# Variants of a minibinder against ribosomal-protein-alanine N-acetyltransferase

The target is ribosomal-protein-alanine N-acetyltransferase.

Target sequence: MVRRPADASGPTSPRGIRPQSREDRMRDPVELDDGIAVRLLAADDGPALAEAYRRNREHLAPWEPERSEGFFTDAVHVRDARAQLERYEAGTAIPLVLVDGDRIVGRVNLTDIVRGAFRNANLGYWVDGGLVGRGLATTAVGVALHAARDAGLHRVQAGTLVHNAASQTVLERNGFERFGLARRYLRIAGEWQDHVLFERLLED

Starting binder sequence: GELDFLNRAHDDFHARNQRLMNRADGIPSEELERQIRQIYDDFIARVERQARADGFDPLNVDRFEQHAFELSHLFLTFVKARQ

Here is the predicted structure of the unmutated complex.
Amino acid sequence: MVRRPADASGPTSPRGIRPQSREDRMRDPVELDDGIAVRLLAADDGPALAEAYRRNREHLAPWEPERSEGFFTDAVHVRDARAQLERYEAGTAIPLVLVDGDRIVGRVNLTDIVRGAFRNANLGYWVDGGLVGRGLATTAVGVALHAARDAGLHRVQAGTLVHNAASQTVLERNGFERFGLARRYLRIAGEWQDHVLFERLLED
Amino acid sequence: GELDFLNRAHDDFHARNQRLMNRADGIPSEELERQIRQIYDDFIARVERQARADGFDPLNVDRFEQHAFELSHLFLTFVKARQ
Repeated sequence: MVRRPADASGPTSPRGIRPQSREDRMRDPVELDDGIAVRLLAADDGPALAEAYRRNREHLAPWEPERSEGFFTDAVHVRDARAQLERYEAGTAIPLVLVDGDRIVGRVNLTDIVRGAFRNANLGYWVDGGLVGRGLATTAVGVALHAARDAGLHRVQAGTLVHNAASQTVLERNGFERFGLARRYLRIAGEWQDHVLFERLLED
Repeated sequence: GELDFLNRAHDDFHARNQRLMNRADGIPSEELERQIRQIYDDFIARVERQARADGFDPLNVDRFEQHAFELSHLFLTFVKARQ
């Protein structure tokens, strides 16, 4: 999977031979402000993810589909980290986390990467409720767009609730443009809700 | 467990869409739309059958089905933009 005209110098899948690649550089942290960094999800991040979601449960609930109680357990996130890294190795996701030392304080994910005629990723992100309002989401989305460009993608899409002005501002500051309105699109916090759809076209 | 199944089903759904997108330039738009809808319908049928058989948590099923719907809608929008 992964890219183009066949991967550059090599044919290789991630499982066999390991040439230096731009995806490998995502394991190194990209420093943001105030000691916060963005890096690729690590195989042992499951418990830290679970703790981050438990800490942010009330903060995220108005903006996301309803979660089962099992979602807040360590076991679910240990399994999810493995699944996401398998998708990363297959070239179908780029799962990034925001970290403050050992603590996970957010996510910025490129998911469902499709190549060929579409060359698109979906973008989702969130930042710890205690860290909102500092520009961290805007900068983290910028890191994800750079990763998408390095991965050879043409387009990144995001959808957000029509009343989520903060998320819309983050997307707009990163050059996303509205391209649609999806009425009663997804069930969020128990209600079918309208979403604004955004796209960012990646040039050159 | 149920999440392992749901993730595998999603990965298969994604792979089918990837194969379709690799050939998309050679497929008329109406046919491309039909295949996108079929891939989605097959995913839903597979997930709902297994969820009934094994008693999956409806919130997990709903989340995965909504994600597949969102992605399929995106592909249909892409097809329309090409016309």

All structures and outcomes here are computed predictions, and experiments might show otherwise.

## 1. Gln66 to Phe and Glu70 to Thr

The variant with Gln66 to Phe and Glu70 to Thr is predicted to bind far worse than the starting design, which remains the reference. In binder helix 3, Gln66 lies against target Leu186 and Arg187 and hydrogen-bonds to the latter's backbone. Phenylalanine cannot make that bond and rests on target Pro5, Tyr185 and Leu186. The shorter Thr70 only grazes target Tyr185, where glutamate packs.

The binder also shifts, breaking hydrogen bonds from its His67 and His73 to target Asp112 and Tyr185, respectively. Neither edit can be blamed alone.

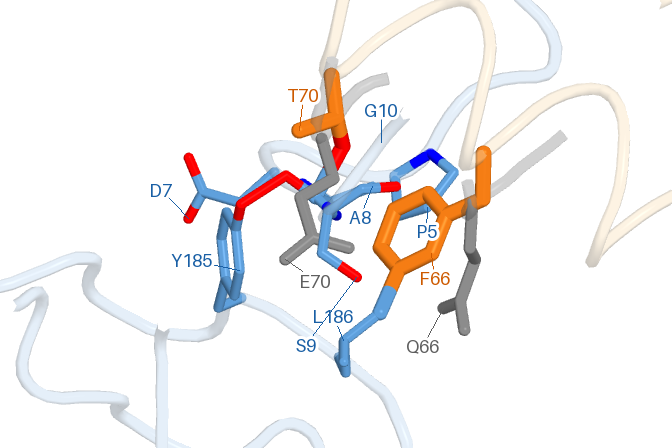
Gln66 to Phe and Glu70 to Thr near target Pro5, Tyr185 and Leu186, with old side chains gray, new ones orange and target residues blue. Only one of the repeated predictions is pictured each time, with dashes for its possible hydrogen bonds; a bond that most other predictions lack is treated as absent in the text.

## 2. Leu74 to Arg

Consider Leu74 to Arg: it greatly helps predicted binding, and the variant becomes the reference. Leucine at this helix 3 position touches target Phe118 and Gln157. Arginine keeps both contacts, adding a salt bridge to target Asp112 and a hydrogen bond to target Asn122. Elsewhere, binder Arg63 gains a hydrogen bond to the backbone of target Pro65, while binder His73 loses its bond to target Tyr185.

This largely polar site probably favors a side chain that can hydrogen-bond over one that merely covers polar groups.

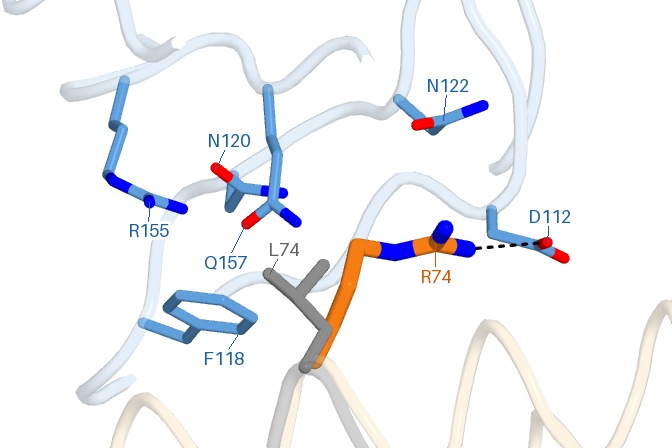
Leu74 to Arg among target Asp112, Phe118, Asn122 and Gln157.

## 3. Leu59 to Phe and Phe69 to Leu

When Leu59 to Phe and Phe69 to Leu are introduced, the modelled complex is far weaker, and both are discarded. In the reference, these helix 3 residues meet separate patches: Leu59 lies along the target loop from Glu66 to Ser68, and Phe69 against target Tyr185. The variant cannot be placed reliably on the target, so no new contacts explain the loss or assign it to either edit.

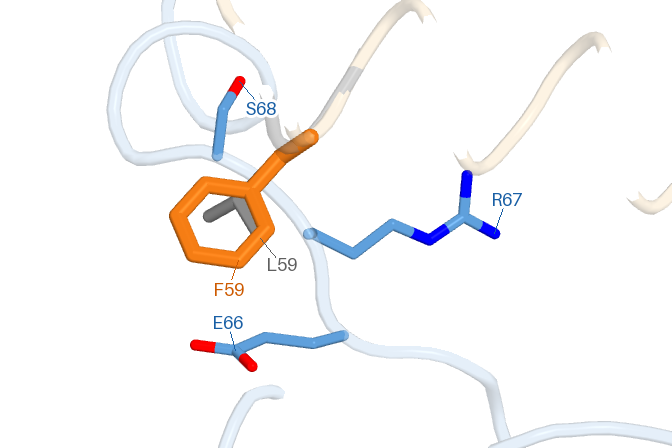
Leu59 to Phe with target Glu66, Arg67 and Ser68.

## 4. Gln66 to Tyr

Following Gln66 to Tyr, the binder is expected to hold the target far less tightly, so the reference stands. Tyrosine keeps contact with target Leu186 and reaches target Pro65 and Trp192, but gives up the hydrogen bond to the backbone of target Arg187. The new packing does not pay off, perhaps because a large, rigid ring fits this site poorly.

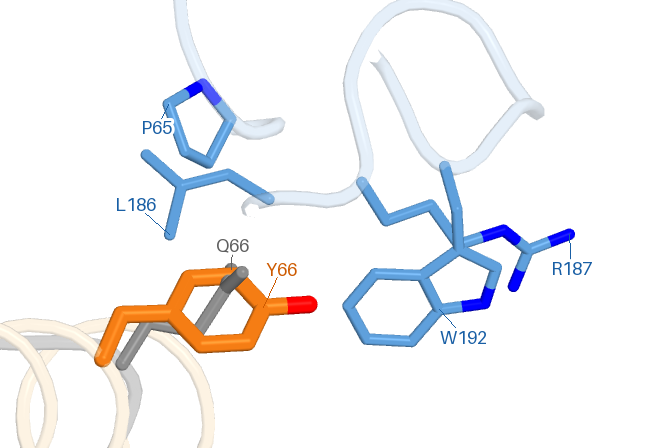
Gln66 to Tyr beside target Pro65, Leu186, Arg187 and Trp192.

## 5. Ala81 to Arg

Ala81 to Arg is classed as affinity-enhancing in the prediction and joins the reference. Alanine, near the end of helix 3, has no lasting contact with the target. The longer arginine reaches target Phe179 and forms a salt bridge with target Glu199. These gains appear to outweigh the cost of approaching the positive charge of target Arg155.

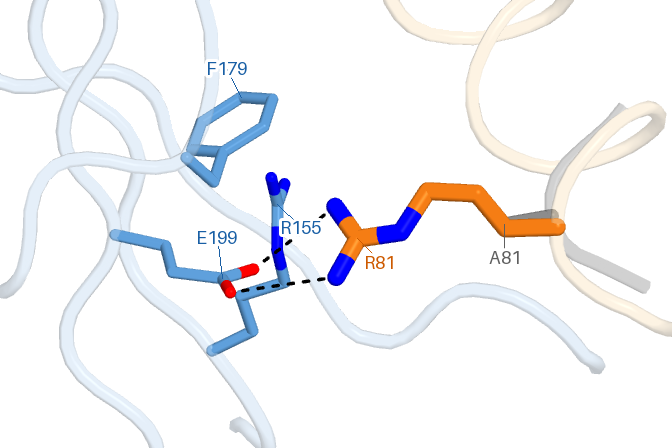
Ala81 to Arg near target Arg155, Phe179 and Glu199.

## 6. Asp62 to Glu

If Asp62 to Glu is made, predicted binding is comparable, and the reference keeps aspartate. The extra methylene lets this helix 3 residue, otherwise without a steady partner, form a salt bridge with target Arg187. The costs of shedding water and ordering flexible side chains may cancel the attraction.

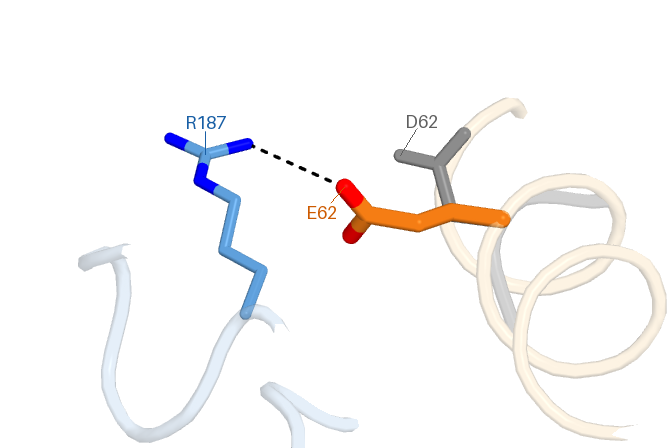
Asp62 to Glu with target Arg187.

## 7. Gln66 to Val

The Gln66 to Val variant shows no clear gain or loss in predicted binding and is not retained. Valine touches target Leu186 but loses both packing and hydrogen bonding with target Arg187. Elsewhere, binder Leu3 picks up target Arg79.

Valine and tyrosine both forfeit the same hydrogen bond, yet only tyrosine is penalized. Aromatic bulk is therefore the likelier cause of the loss in trial 4.

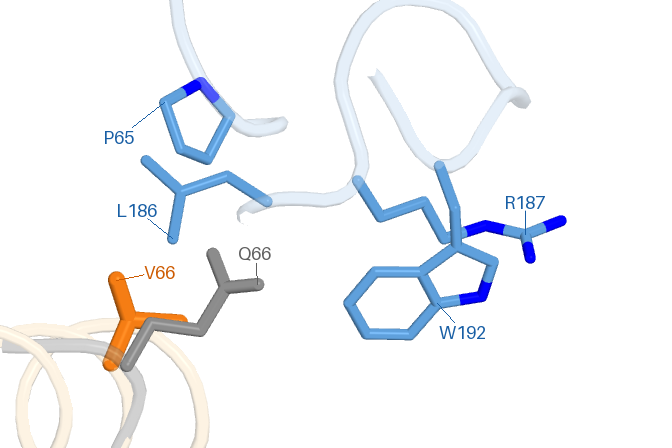
Gln66 to Val beside target Pro65, Leu186, Arg187 and Trp192.

## 8. Asn7 to Ser

Take Asn7 to Ser: it leaves computed binding about the same, and the reference is unchanged. Either side chain hydrogen-bonds from binder helix 1 to target Arg87, which suggests that the smaller hydroxyl can stand in for the amide.

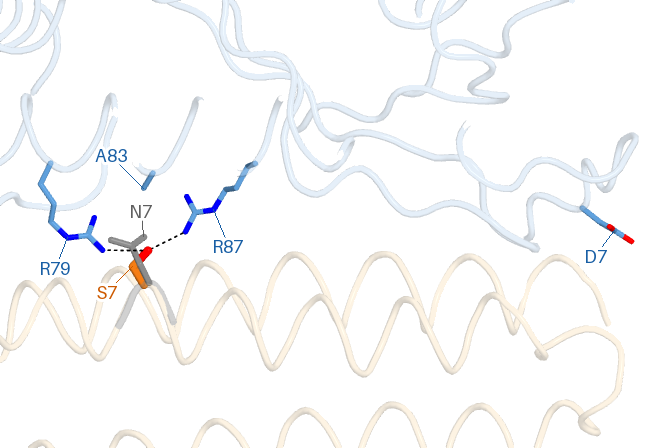
Asn7 to Ser near target Arg79, Ala83 and Arg87.

## 9. Arg74 to Ser

When Arg74 to Ser is introduced, the modelled complex is about as tight, and arginine stays. Serine loses the salt bridge to target Asp112 and the bond to target Asn122, but still touches target Phe118 and now hydrogen-bonds to target Gln157.

The salt bridge thus seems dispensable. The large gain in trial 2 may owe more to replacing leucine with a polar residue than to charge itself.

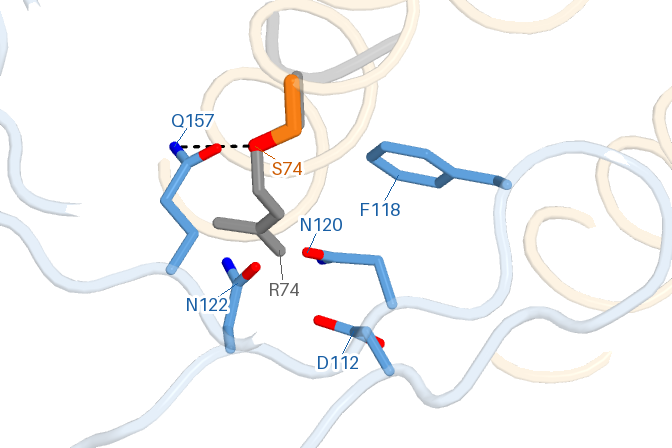
Arg74 to Ser among target Asp112, Phe118, Asn122 and Gln157.

## 10. Phe64 to Tyr and His67 to Arg

Following Phe64 to Tyr and His67 to Arg, the binder is predicted to bind about as tightly as the reference, and neither helix 3 edit is kept. Position 64 has no consistent target partner in either form. His67 touches target Asp7, whereas Arg67 of the binder forms a salt bridge with target Asp112 close to target Arg87. Attraction and repulsion may offset each other, though the paired edit and a shift in the binder's placement cloud that reading.

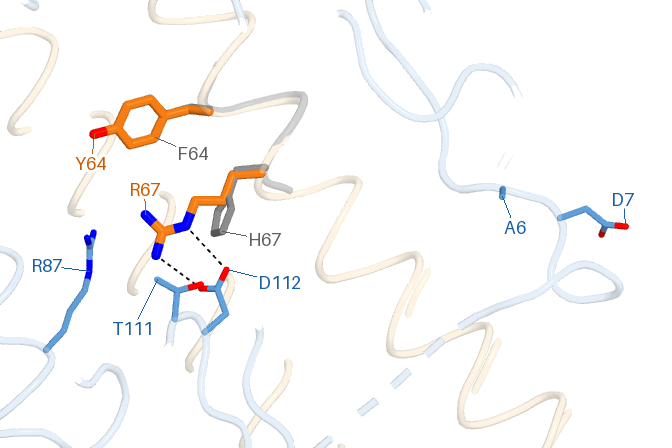
His67 to Arg and Phe64 to Tyr with target Asp7, Arg87 and Asp112.

## 11. Arg63 to Tyr and Phe75 to Leu

Together, Arg63 to Tyr and Phe75 to Leu are computed to be affinity-enhancing, and both enter the reference. In binder helix 3, Arg63 sits near the like charge of target Arg67. Neutral tyrosine instead packs against that arginine and target Pro65. Leu75 keeps phenylalanine's contact with target Phe118 but releases target Val114, which binder Leu71 takes up.

Meanwhile, binder Arg74 loses its salt bridge, its hydrogen bond to target Asn122 and its contact with target Phe118. Relief of repulsion is a plausible source of the net gain, but neither edit is tested alone.

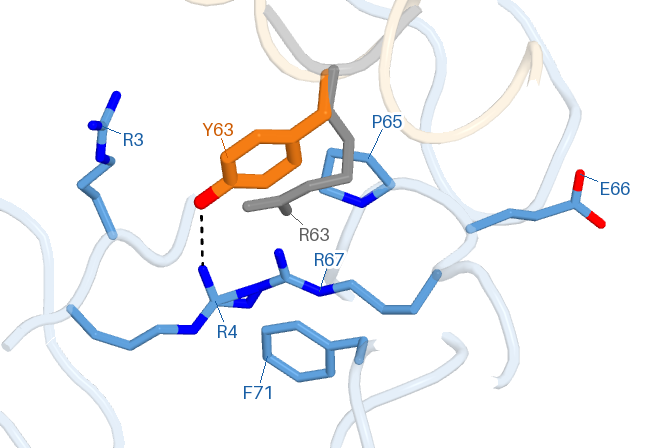
Arg63 to Tyr beside target Pro65, Glu66 and Arg67.

## 12. Glu70 to Asp

If Glu70 to Asp is made, binding is expected to be comparable, so glutamate remains. The shorter acid trades packing against target Tyr185 and Leu186 for a hydrogen bond to that tyrosine, while binder Arg74 gains one to the backbone of target Asp112. The exchange appears roughly even.

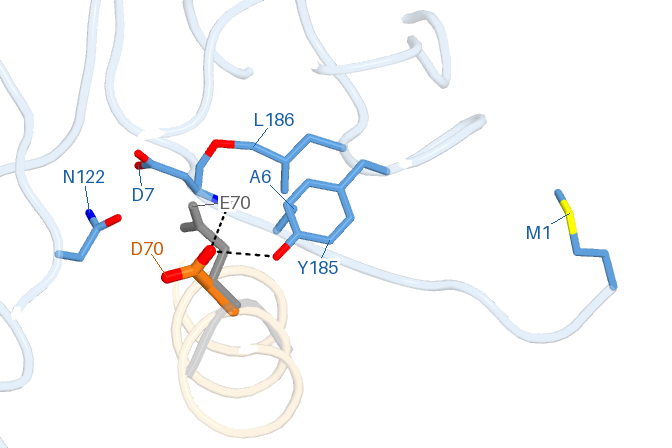
Glu70 to Asp near target Asn122, Tyr185 and Leu186.

## 13. Glu70 to Gln

The Glu70 to Gln variant brings no appreciable gain or loss in modelled binding and is set aside. Glutamine has nearly the shape of glutamate and preserves its contacts with target Tyr185 and Leu186. Negative charge therefore seems unnecessary here.

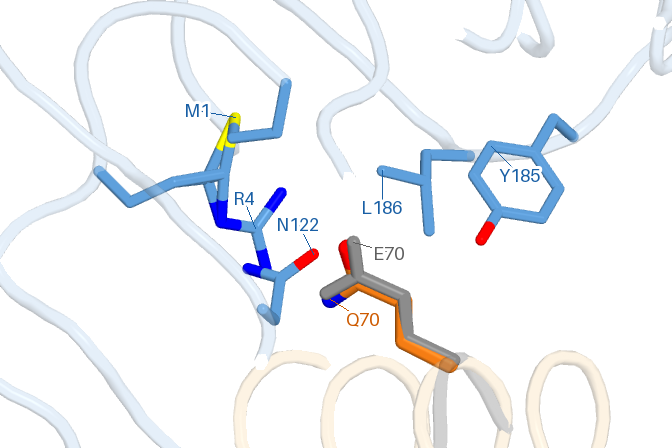
Glu70 to Gln near target Asn122, Tyr185 and Leu186.

## 14. Asp25 to Glu

Turn to Asp25 to Glu: it hardly changes predicted binding and is not carried forward. Aspartate, in a binder loop, only brushes target Ala117, and glutamate finds no regular partner. There is probably little to lose at this edge of the interface.

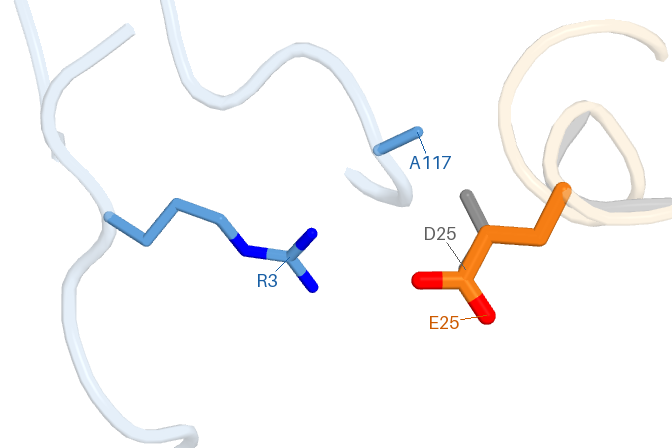
Asp25 to Glu with target Arg3 and Ala117.

## 15. Thr77 to Arg

When Thr77 to Arg is introduced, the complex is essentially no different in predicted strength, and the reference holds. Threonine in helix 3 just reaches target Phe179, whereas arginine lies against both Phe179 and Leu197 in the target's strands. The added packing brings no evident benefit, and the contacts do not show why.

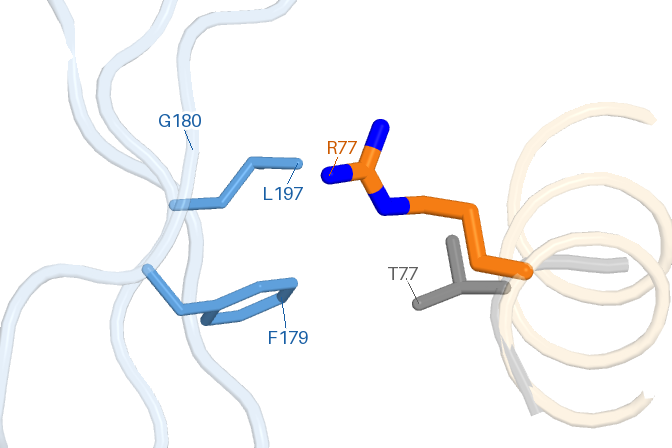
Thr77 to Arg beside target Phe179, Gly180 and Leu197.

## 16. His73 to Asp

Following His73 to Asp, the binder is expected to bind about as tightly as the reference, which keeps histidine. Aspartate maintains the helix 3 contact with target Tyr185 and adds a hydrogen bond to it. Elsewhere, binder Asp11 meets target Gly10, binder Tyr63 bonds to the backbone of target Pro5, and binder Arg74 regains its salt bridge to target Asp112. These polar contacts may largely replace interactions with water.

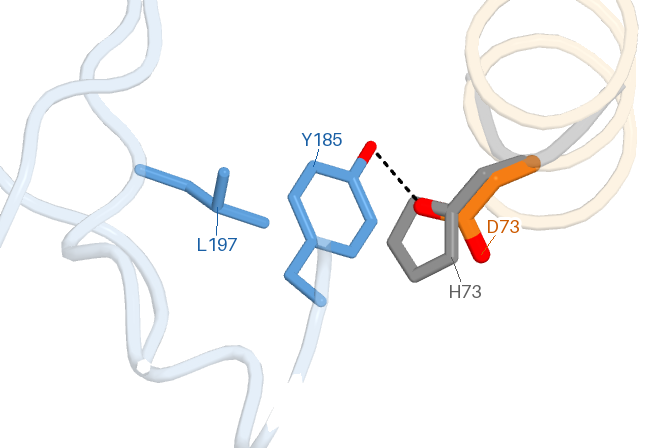
His73 to Asp with target Tyr185 and Leu197.

## The best design and what the target favors

The best design is the reference from trial 11, carrying Arg63 to Tyr, Leu74 to Arg, Phe75 to Leu and Ala81 to Arg. It is predicted to bind far better than the start, and its interface is modelled with confidence.

Final binder sequence: GELDFLNRAHDDFHARNQRLMNRADGIPSEELERQIRQIYDDFIARVERQARADGFDPLNVDYFEQHAFELSHRLLTFVKRRQ

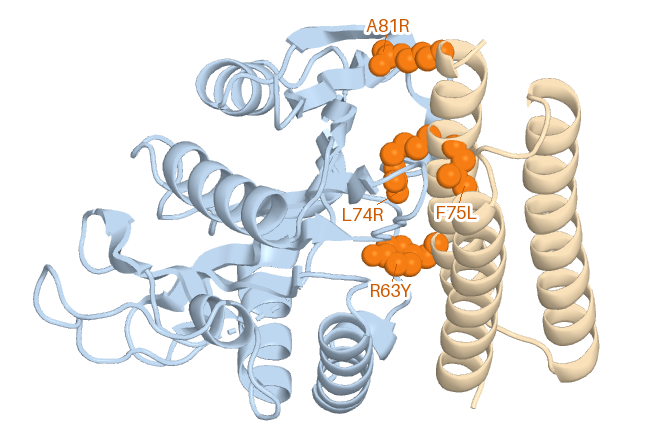
The whole final complex, with the target pale blue, the binder pale orange and side chains that differ from the start as orange spheres.

Two binder helices carry the predicted interface. In helix 1, Asp4 and Asp11 pair with target Arg79 and Arg87, while His10, His14, Gln18 and Met21 engage the target loop from Asp112 to Phe118. These residues go untested, but position 7 accepts either asparagine or serine.

In helix 3, the predictions favor a polar, hydrogen-bonding side chain at 74, with serine serving about as well as arginine, and an arginine at 81 that reaches target Glu199. They also favor Tyr63 beside target Arg67 together with Leu75 against target Phe118. Position 66 accepts glutamine or valine, and position 70 glutamate, aspartate or glutamine.

The predictions argue against leucine at 74, an aromatic ring at 66 (isolated only for tyrosine), and the joint exchange of binder Leu59 and Phe69. Extra contacts at 62, 73 and 77 bring no clear benefit, so matching a side chain's size and polarity to its site appears to matter more than simply adding interactions.